# Minibinder against a Paenibacillus YgiT-type zinc finger domain-containing protein

Target sequence: MYNEGQLHQTCRCGGEMIIHMHTLIYKGKVKITNVPVFMCQSCFQYKPHPAVKNDLSRLIQELGGNPKRSRFSFTEHNEWASVVNDTFNDNGGRVEVLEQAVQQALSERIDLLLDLFRIASEAADKKWMEELEDRLLRLVPHTVSRIV

Starting binder sequence: MKEEILKILRKELEDTVDEYLKYPGAEVFKSGNIYYGMDEDKKDPIDIYYGGRINGLNIAIKKVEEMQ

All structures and effects on binding were computed, and none was measured experimentally.

## The binder's strands and flanking loops

With the starting design as the baseline, Ala26Tyr/Glu40Arg lowered predicted affinity. Binder Ala26 had shared a backbone hydrogen bond with target Lys27, while binder Glu40 had formed salt bridges with target Arg12 and Lys47 and a hydrogen bond with Gln45. The candidate could not be placed reliably on the target. Arginine may have been repelled by the two positive residues, but the bulky tyrosine could also have been responsible.

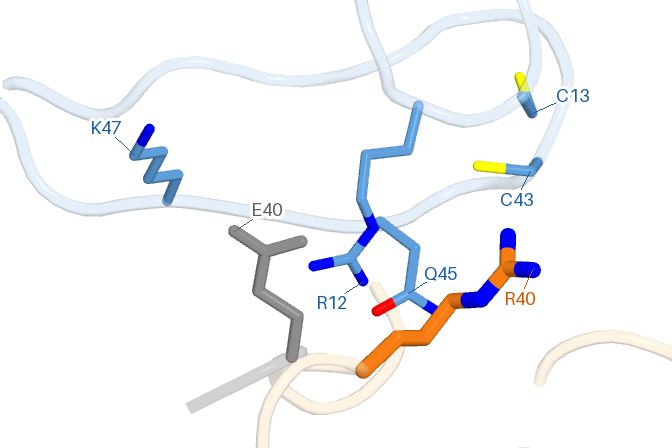
Glu40Arg near target Arg12, Gln45 and Lys47, with the old side chain in gray, the new one in orange and target residues in blue. The close-ups each come from a single predicted structure, whose polar contacts are dashed; only those that persist from model to model count as bonds in the text.

For the Phe29Ile/Lys42Thr candidate, the modelled strength of binding persisted. Binder Phe29 had rested against target His22, Leu24, Val35, Val37, Met39 and Tyr46, and isoleucine reached all but Val35, suggesting that this largely hydrophobic patch could accept a smaller nonpolar group. Threonine at binder position 42 gave up only a glancing contact with target Tyr46. The starting design remained the running best.

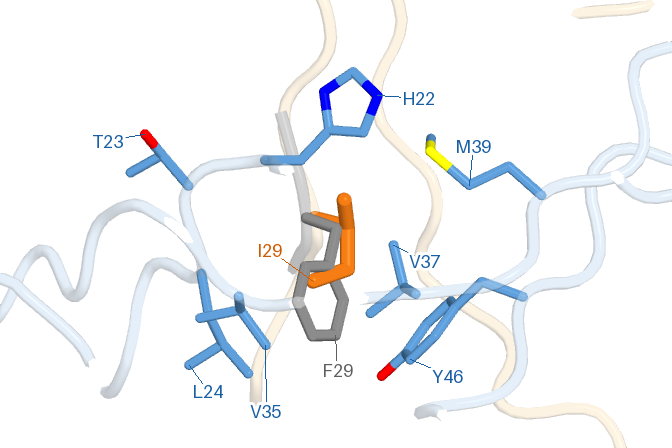
Phe29Ile among target His22, Leu24, Val35, Val37, Met39 and Tyr46.

As far as predicted binding went, Tyr36Thr was neutral, and it was not kept. The tyrosine, on the binder's second strand, had lain against target Met39, Phe44 and Tyr46. Threonine retained Met39 and Tyr46, so the ring's reach to Phe44 appeared dispensable.

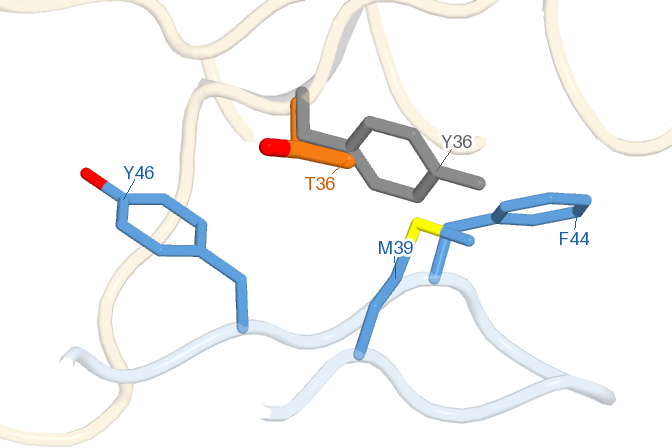
Tyr36Thr beside target Met39, Phe44 and Tyr46.

Asp41Gln was predicted to make the binder neither tighter nor looser than the running best. This loop residue exchanged a salt bridge with target Lys53 for a hydrogen bond, and nearby packing shifted. A neutral polar partner seemed sufficient for the lysine here, and the mutation was left behind.

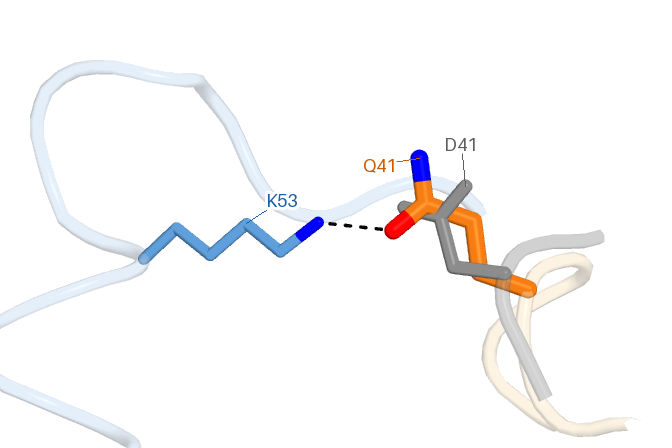
Asp41Gln with target Lys53.

The binder with Gly32Pro was a stronger predicted hit and became the running best. Glycine, just after the binder's first strand, had made no lasting target contact, and proline only grazed target Met21. Along the strand, however, binder Glu27, Val28 and Phe29 gained packing against target Tyr26, Ile25 and Leu56, respectively, while binder Tyr36 lost its packing. Proline restricts the backbone and may have steadied the strand against the target.

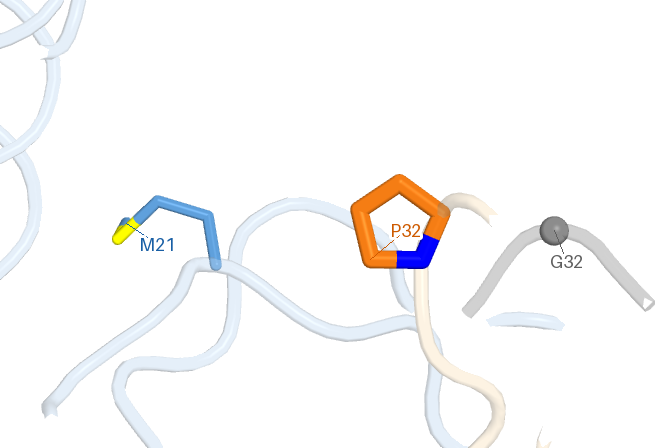
Gly32Pro next to target Met21.

## Around target Lys27 and Phe44

With Tyr23Ala, computed binding worsened sharply. The tyrosine, in the loop after the binder's first helix, had only brushed target Lys27, and the candidate yielded no dependable complex. So light a contact did not explain the loss, though the ring may have supported the binder's own fold.

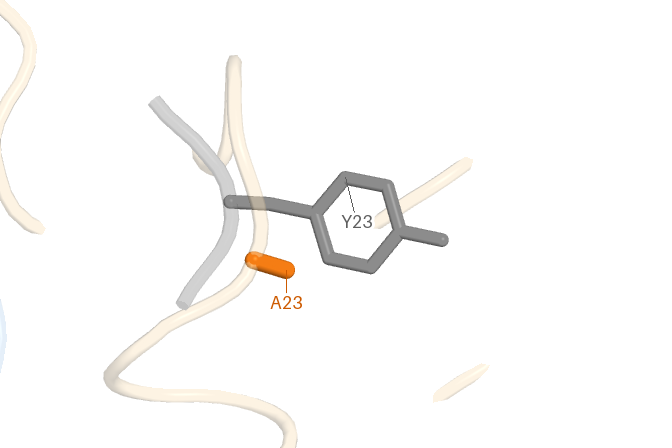
Tyr23Ala overlaid on the earlier design's pose, with no target residue near enough to draw.

Relative to the running best, Glu27Arg greatly lowered predicted affinity. The glutamate, on the binder's first strand, had leaned on target Leu24 and Tyr26, whereas the arginine candidate's placement was uncertain. A positive charge may have been unwelcome near target Lys27. Neither this mutation nor Tyr23Ala was carried forward.

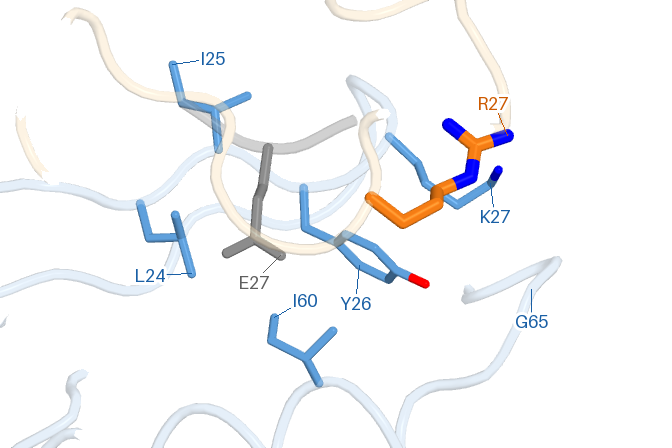
Glu27Arg overlaid on the earlier design's pose, near target Leu24, Tyr26, Lys27 and Ile60.

For Gly25Asn/Asn55Val, the modelled strength of binding grew, and both mutations entered the running best. Binder loop position 25 stayed in light contact with target Lys27, as did position 55, on the second helix, with target Cys43 and Phe44. Binder Leu21 gained packing against target Gly28, while binder Glu27 lost target Leu24. These small shifts did not clearly explain the gain, and neither mutation was tested alone.

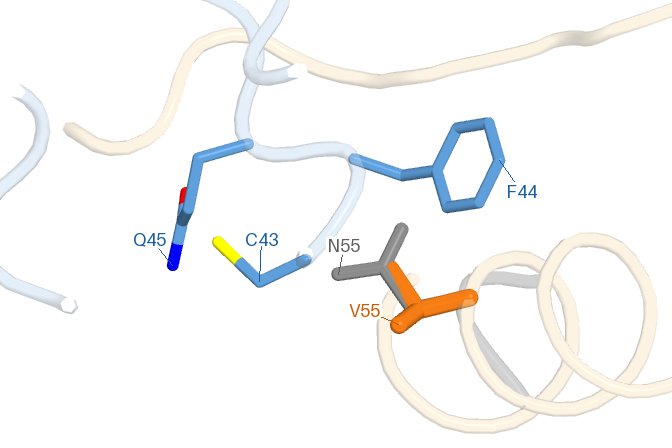
Asn55Val beside target Cys43, Phe44 and Gln45.

## The loop along target Gln45 to Lys53

For predicted binding, Met38Gln/Asp39Ser was strongly detrimental, and the pair was dropped. Binder position 38 skimmed target Tyr46 with either side chain. Binder Asp39 had sat against target Pro48 and formed a salt bridge with Lys53, but serine made only faint contacts with target Tyr46 and Pro48. The missing charge pair was a plausible cause, although the glutamine could have contributed.

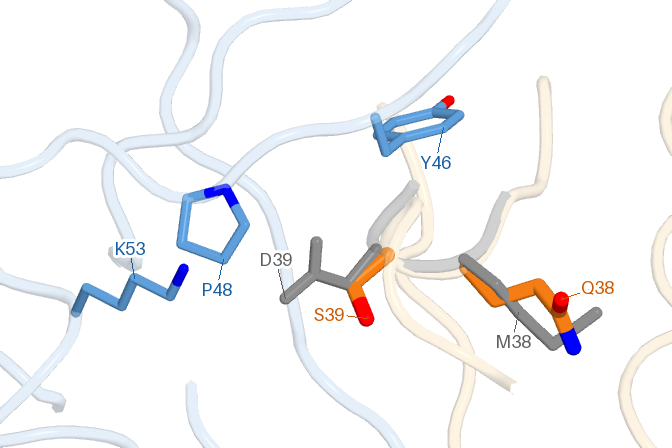
Met38Gln/Asp39Ser with target Tyr46, Pro48 and Lys53.

Glu40Ala left the modelled binder neither tighter nor looser, and the running best stood. Alanine lost packing against target Lys47 but kept the contact with Gln45 and the backbone hydrogen bond with Tyr46. The glutamate's original salt bridges were already absent in the running best, which may explain why trimming it made little difference.

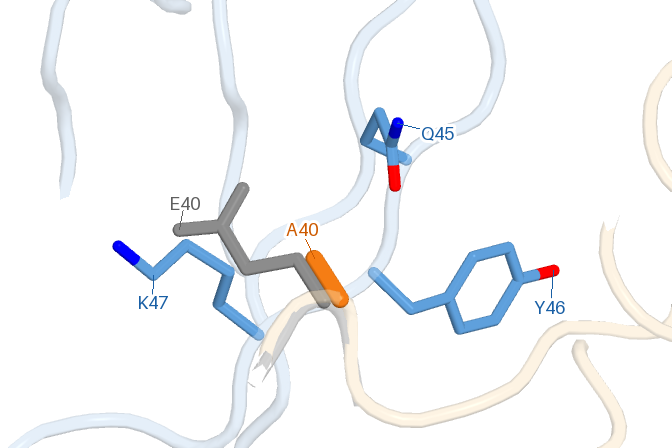
Glu40Ala alongside target Gln45, Tyr46 and Lys47.

## The paired strand and its surroundings

The binder with Val28Tyr/Met38Val/Asn58Tyr was a far weaker predicted hit and was set aside. Binder Val28 had paired its backbone with target Ile25, binder Met38 had lightly touched target Tyr46, and binder Asn58 had rested on target Phe44. No trustworthy bound arrangement emerged for the candidate. The added rings may have crowded the interface, but no single mutation could be blamed.

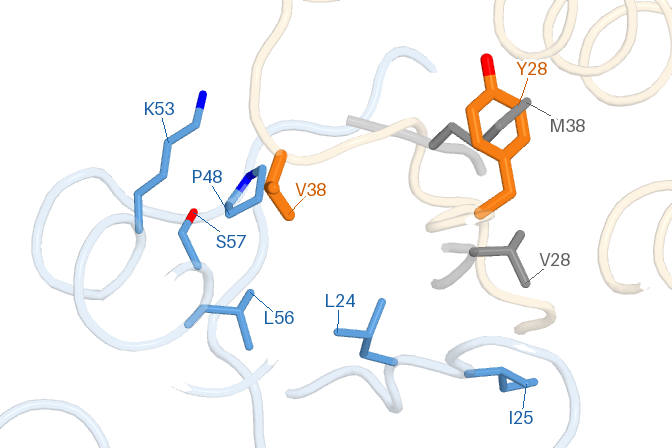
Val28Tyr/Met38Val overlaid on the earlier design's pose, near target Leu24, Ile25, Pro48, Lys53 and Leu56.

With Asn25Gly/Pro32Gly, which restored both starting glycines around the binder's first strand, computed binding worsened greatly. Binder Pro32 had by then settled against target His20, a contact that glycine lost, while position 25 remained peripheral. Despite some new packing elsewhere, binder Leu21 also lost target Ile25 and Gly28. Extra loop flexibility may have been costly, consistent with the earlier gain from Gly32Pro alone. Asparagine and proline stayed in the running best.

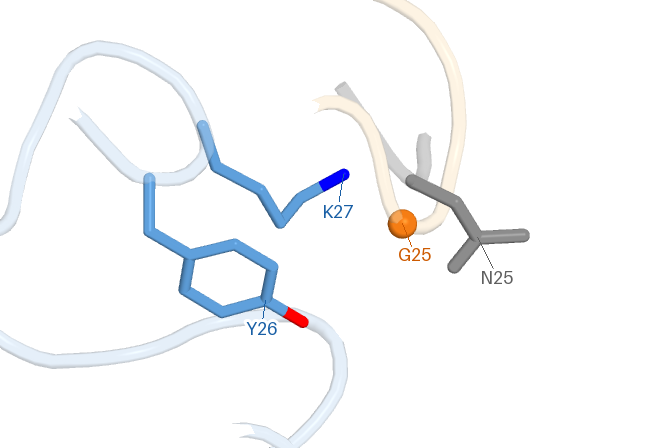
Asn25Gly near target Tyr26 and Lys27.

Against the running best, Leu21Ile/Asp39Asn lowered predicted affinity by a wide margin and was discarded. On the binder's first helix, leucine's packing against target Ile25 and Gly28 gave way to slight contacts with Lys27 and Gly28. Binder Asn39 still met target Pro48 but lacked the salt bridge to Lys53. Both candidates that removed this charge fared badly, suggesting that it mattered, though each carried another mutation.

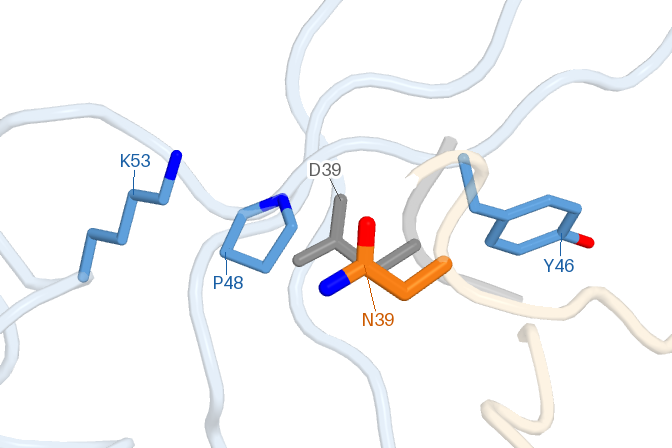
Asp39Asn with target Tyr46, Pro48 and Lys53.

For Val28Ile/Glu40Ala/Ile48Gln, the computed strength of binding grew, giving a new running best. Binder Ile28 kept its backbone pairing with target Ile25 and added packing against it. Binder Ala40 again lost target Lys47, and position 48, on the second helix, had no persistent target contact before or after. New hydrogen bonds joined binder Ser31 to target His22 and Tyr46, and the backbone of binder Tyr36 to that same tyrosine. Since Glu40Ala alone had been neutral, the gain probably involved one or both of the other mutations.

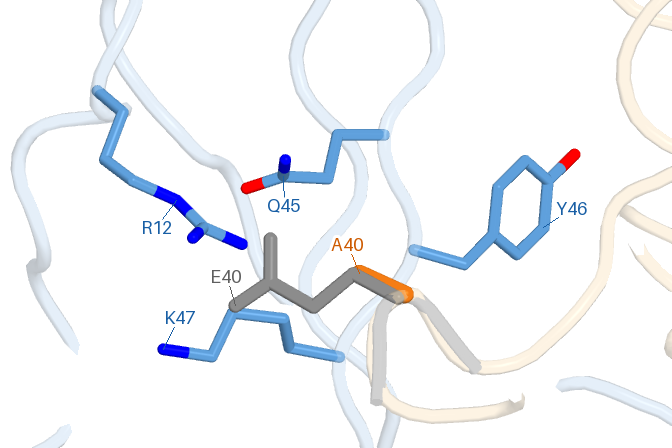
Glu40Ala with target Arg12, Gln45, Tyr46 and Lys47.

As far as predicted binding went, Glu27Trp/Ala40Ile was beneficial, and both mutations were carried forward. The binder's glutamate had packed only against target Tyr26, whereas tryptophan spanned Leu24, Tyr26 and Ile60. Binder Ile40 recovered packing against target Lys47 while retaining Gln45 and the backbone bond to Tyr46. Both larger side chains plausibly buried more nonpolar surface, although their contributions were not separated.

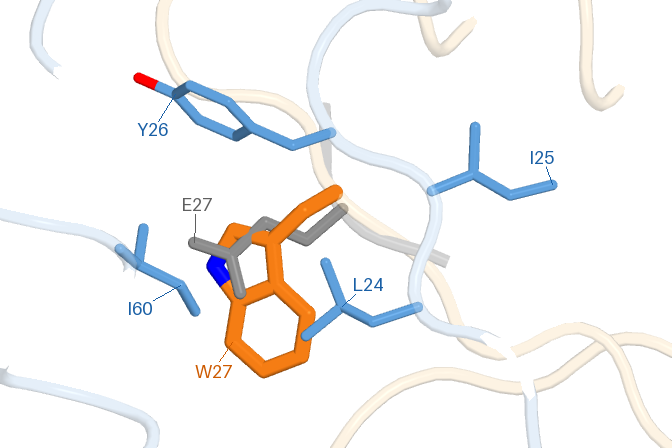
Glu27Trp among target Leu24, Ile25, Tyr26 and Ile60.

## The binder's second helix

Val55Trp/Lys62Glu was predicted to make a looser binder than the running best and was not adopted. Binder Trp55 gained a hydrogen bond to the backbone of target Cys43. Binder Glu62 stayed against target Phe44 but lost lysine's hydrogen bond to the Gln41 backbone, as expected when an acceptor replaces a donor. Binder Tyr35 and Asn58 also came away from target Phe44, and binder Tyr36 lost its bond to target Tyr46, so the added bulk or reversed charge may have disturbed this region.

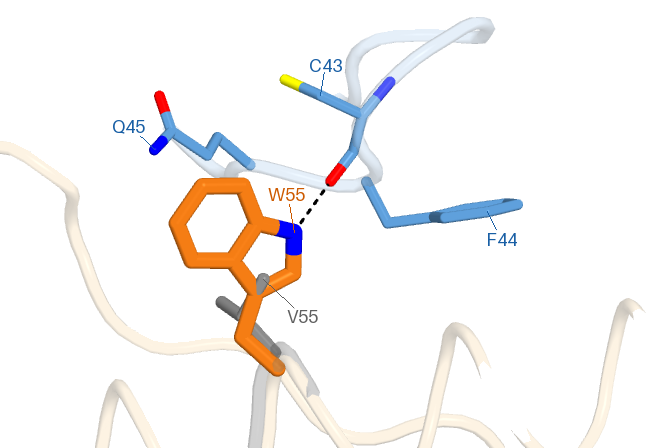
Val55Trp beside target Cys43, Phe44 and Gln45.

## The whole interface

The overall best design carried Gly25Asn/Glu27Trp/Val28Ile/Gly32Pro/Glu40Ile/Ile48Gln/Asn55Val. It was predicted to bind far better than the start, and its interface was modelled with confidence.

Final binder sequence: MKEEILKILRKELEDTVDEYLKYPNAWIFKSPNIYYGMDIDKKDPIDQYYGGRIVGLNIAIKKVEEMQ

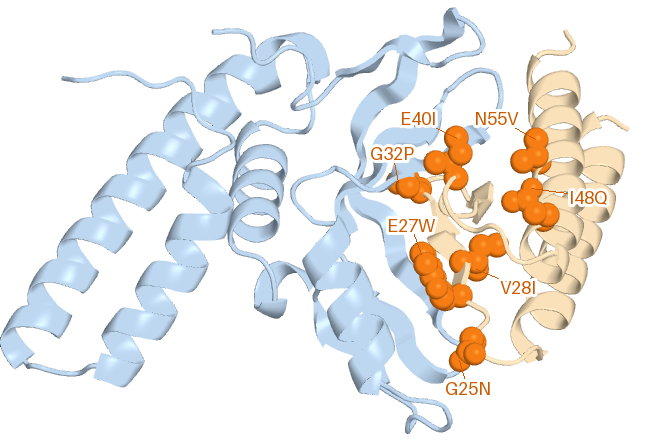
The final complex, with the target in pale blue, the binder in pale orange and side chains that differ from the start as orange spheres.

The predictions favored a binder whose backbone at positions 26, 28 and 30 paired with target Lys27, Ile25 and Thr23. Nonpolar side chains suited this strand: binder Trp27 covered target Leu24, Tyr26 and Ile60, isoleucine fitted at 28, and phenylalanine or isoleucine served at 29. At its end, binder Ser31 hydrogen-bonded to target His22 and Tyr46, and proline at 32 was the only mutation to improve predicted binding by itself.

In the loop after the binder's second strand, the favored design placed Asp39 and Asp41 against target Lys53, although glutamine was tolerated at 41. Binder position 40 needed no negative charge, and isoleucine there combined packing with a backbone bond to target Tyr46. Binder Tyr35, Asn58, Ile59 and Lys62 gathered around target Phe44.

The predictions disfavored alanine at binder position 23 and arginine at 27. Less certainly, because the mutations came in combinations, they argued against neutralizing binder Asp39, restoring glycines at 25 and 32, placing arginine at 40, adding large rings at 26, 28, 55 or 58, and reversing the charge of Lys62.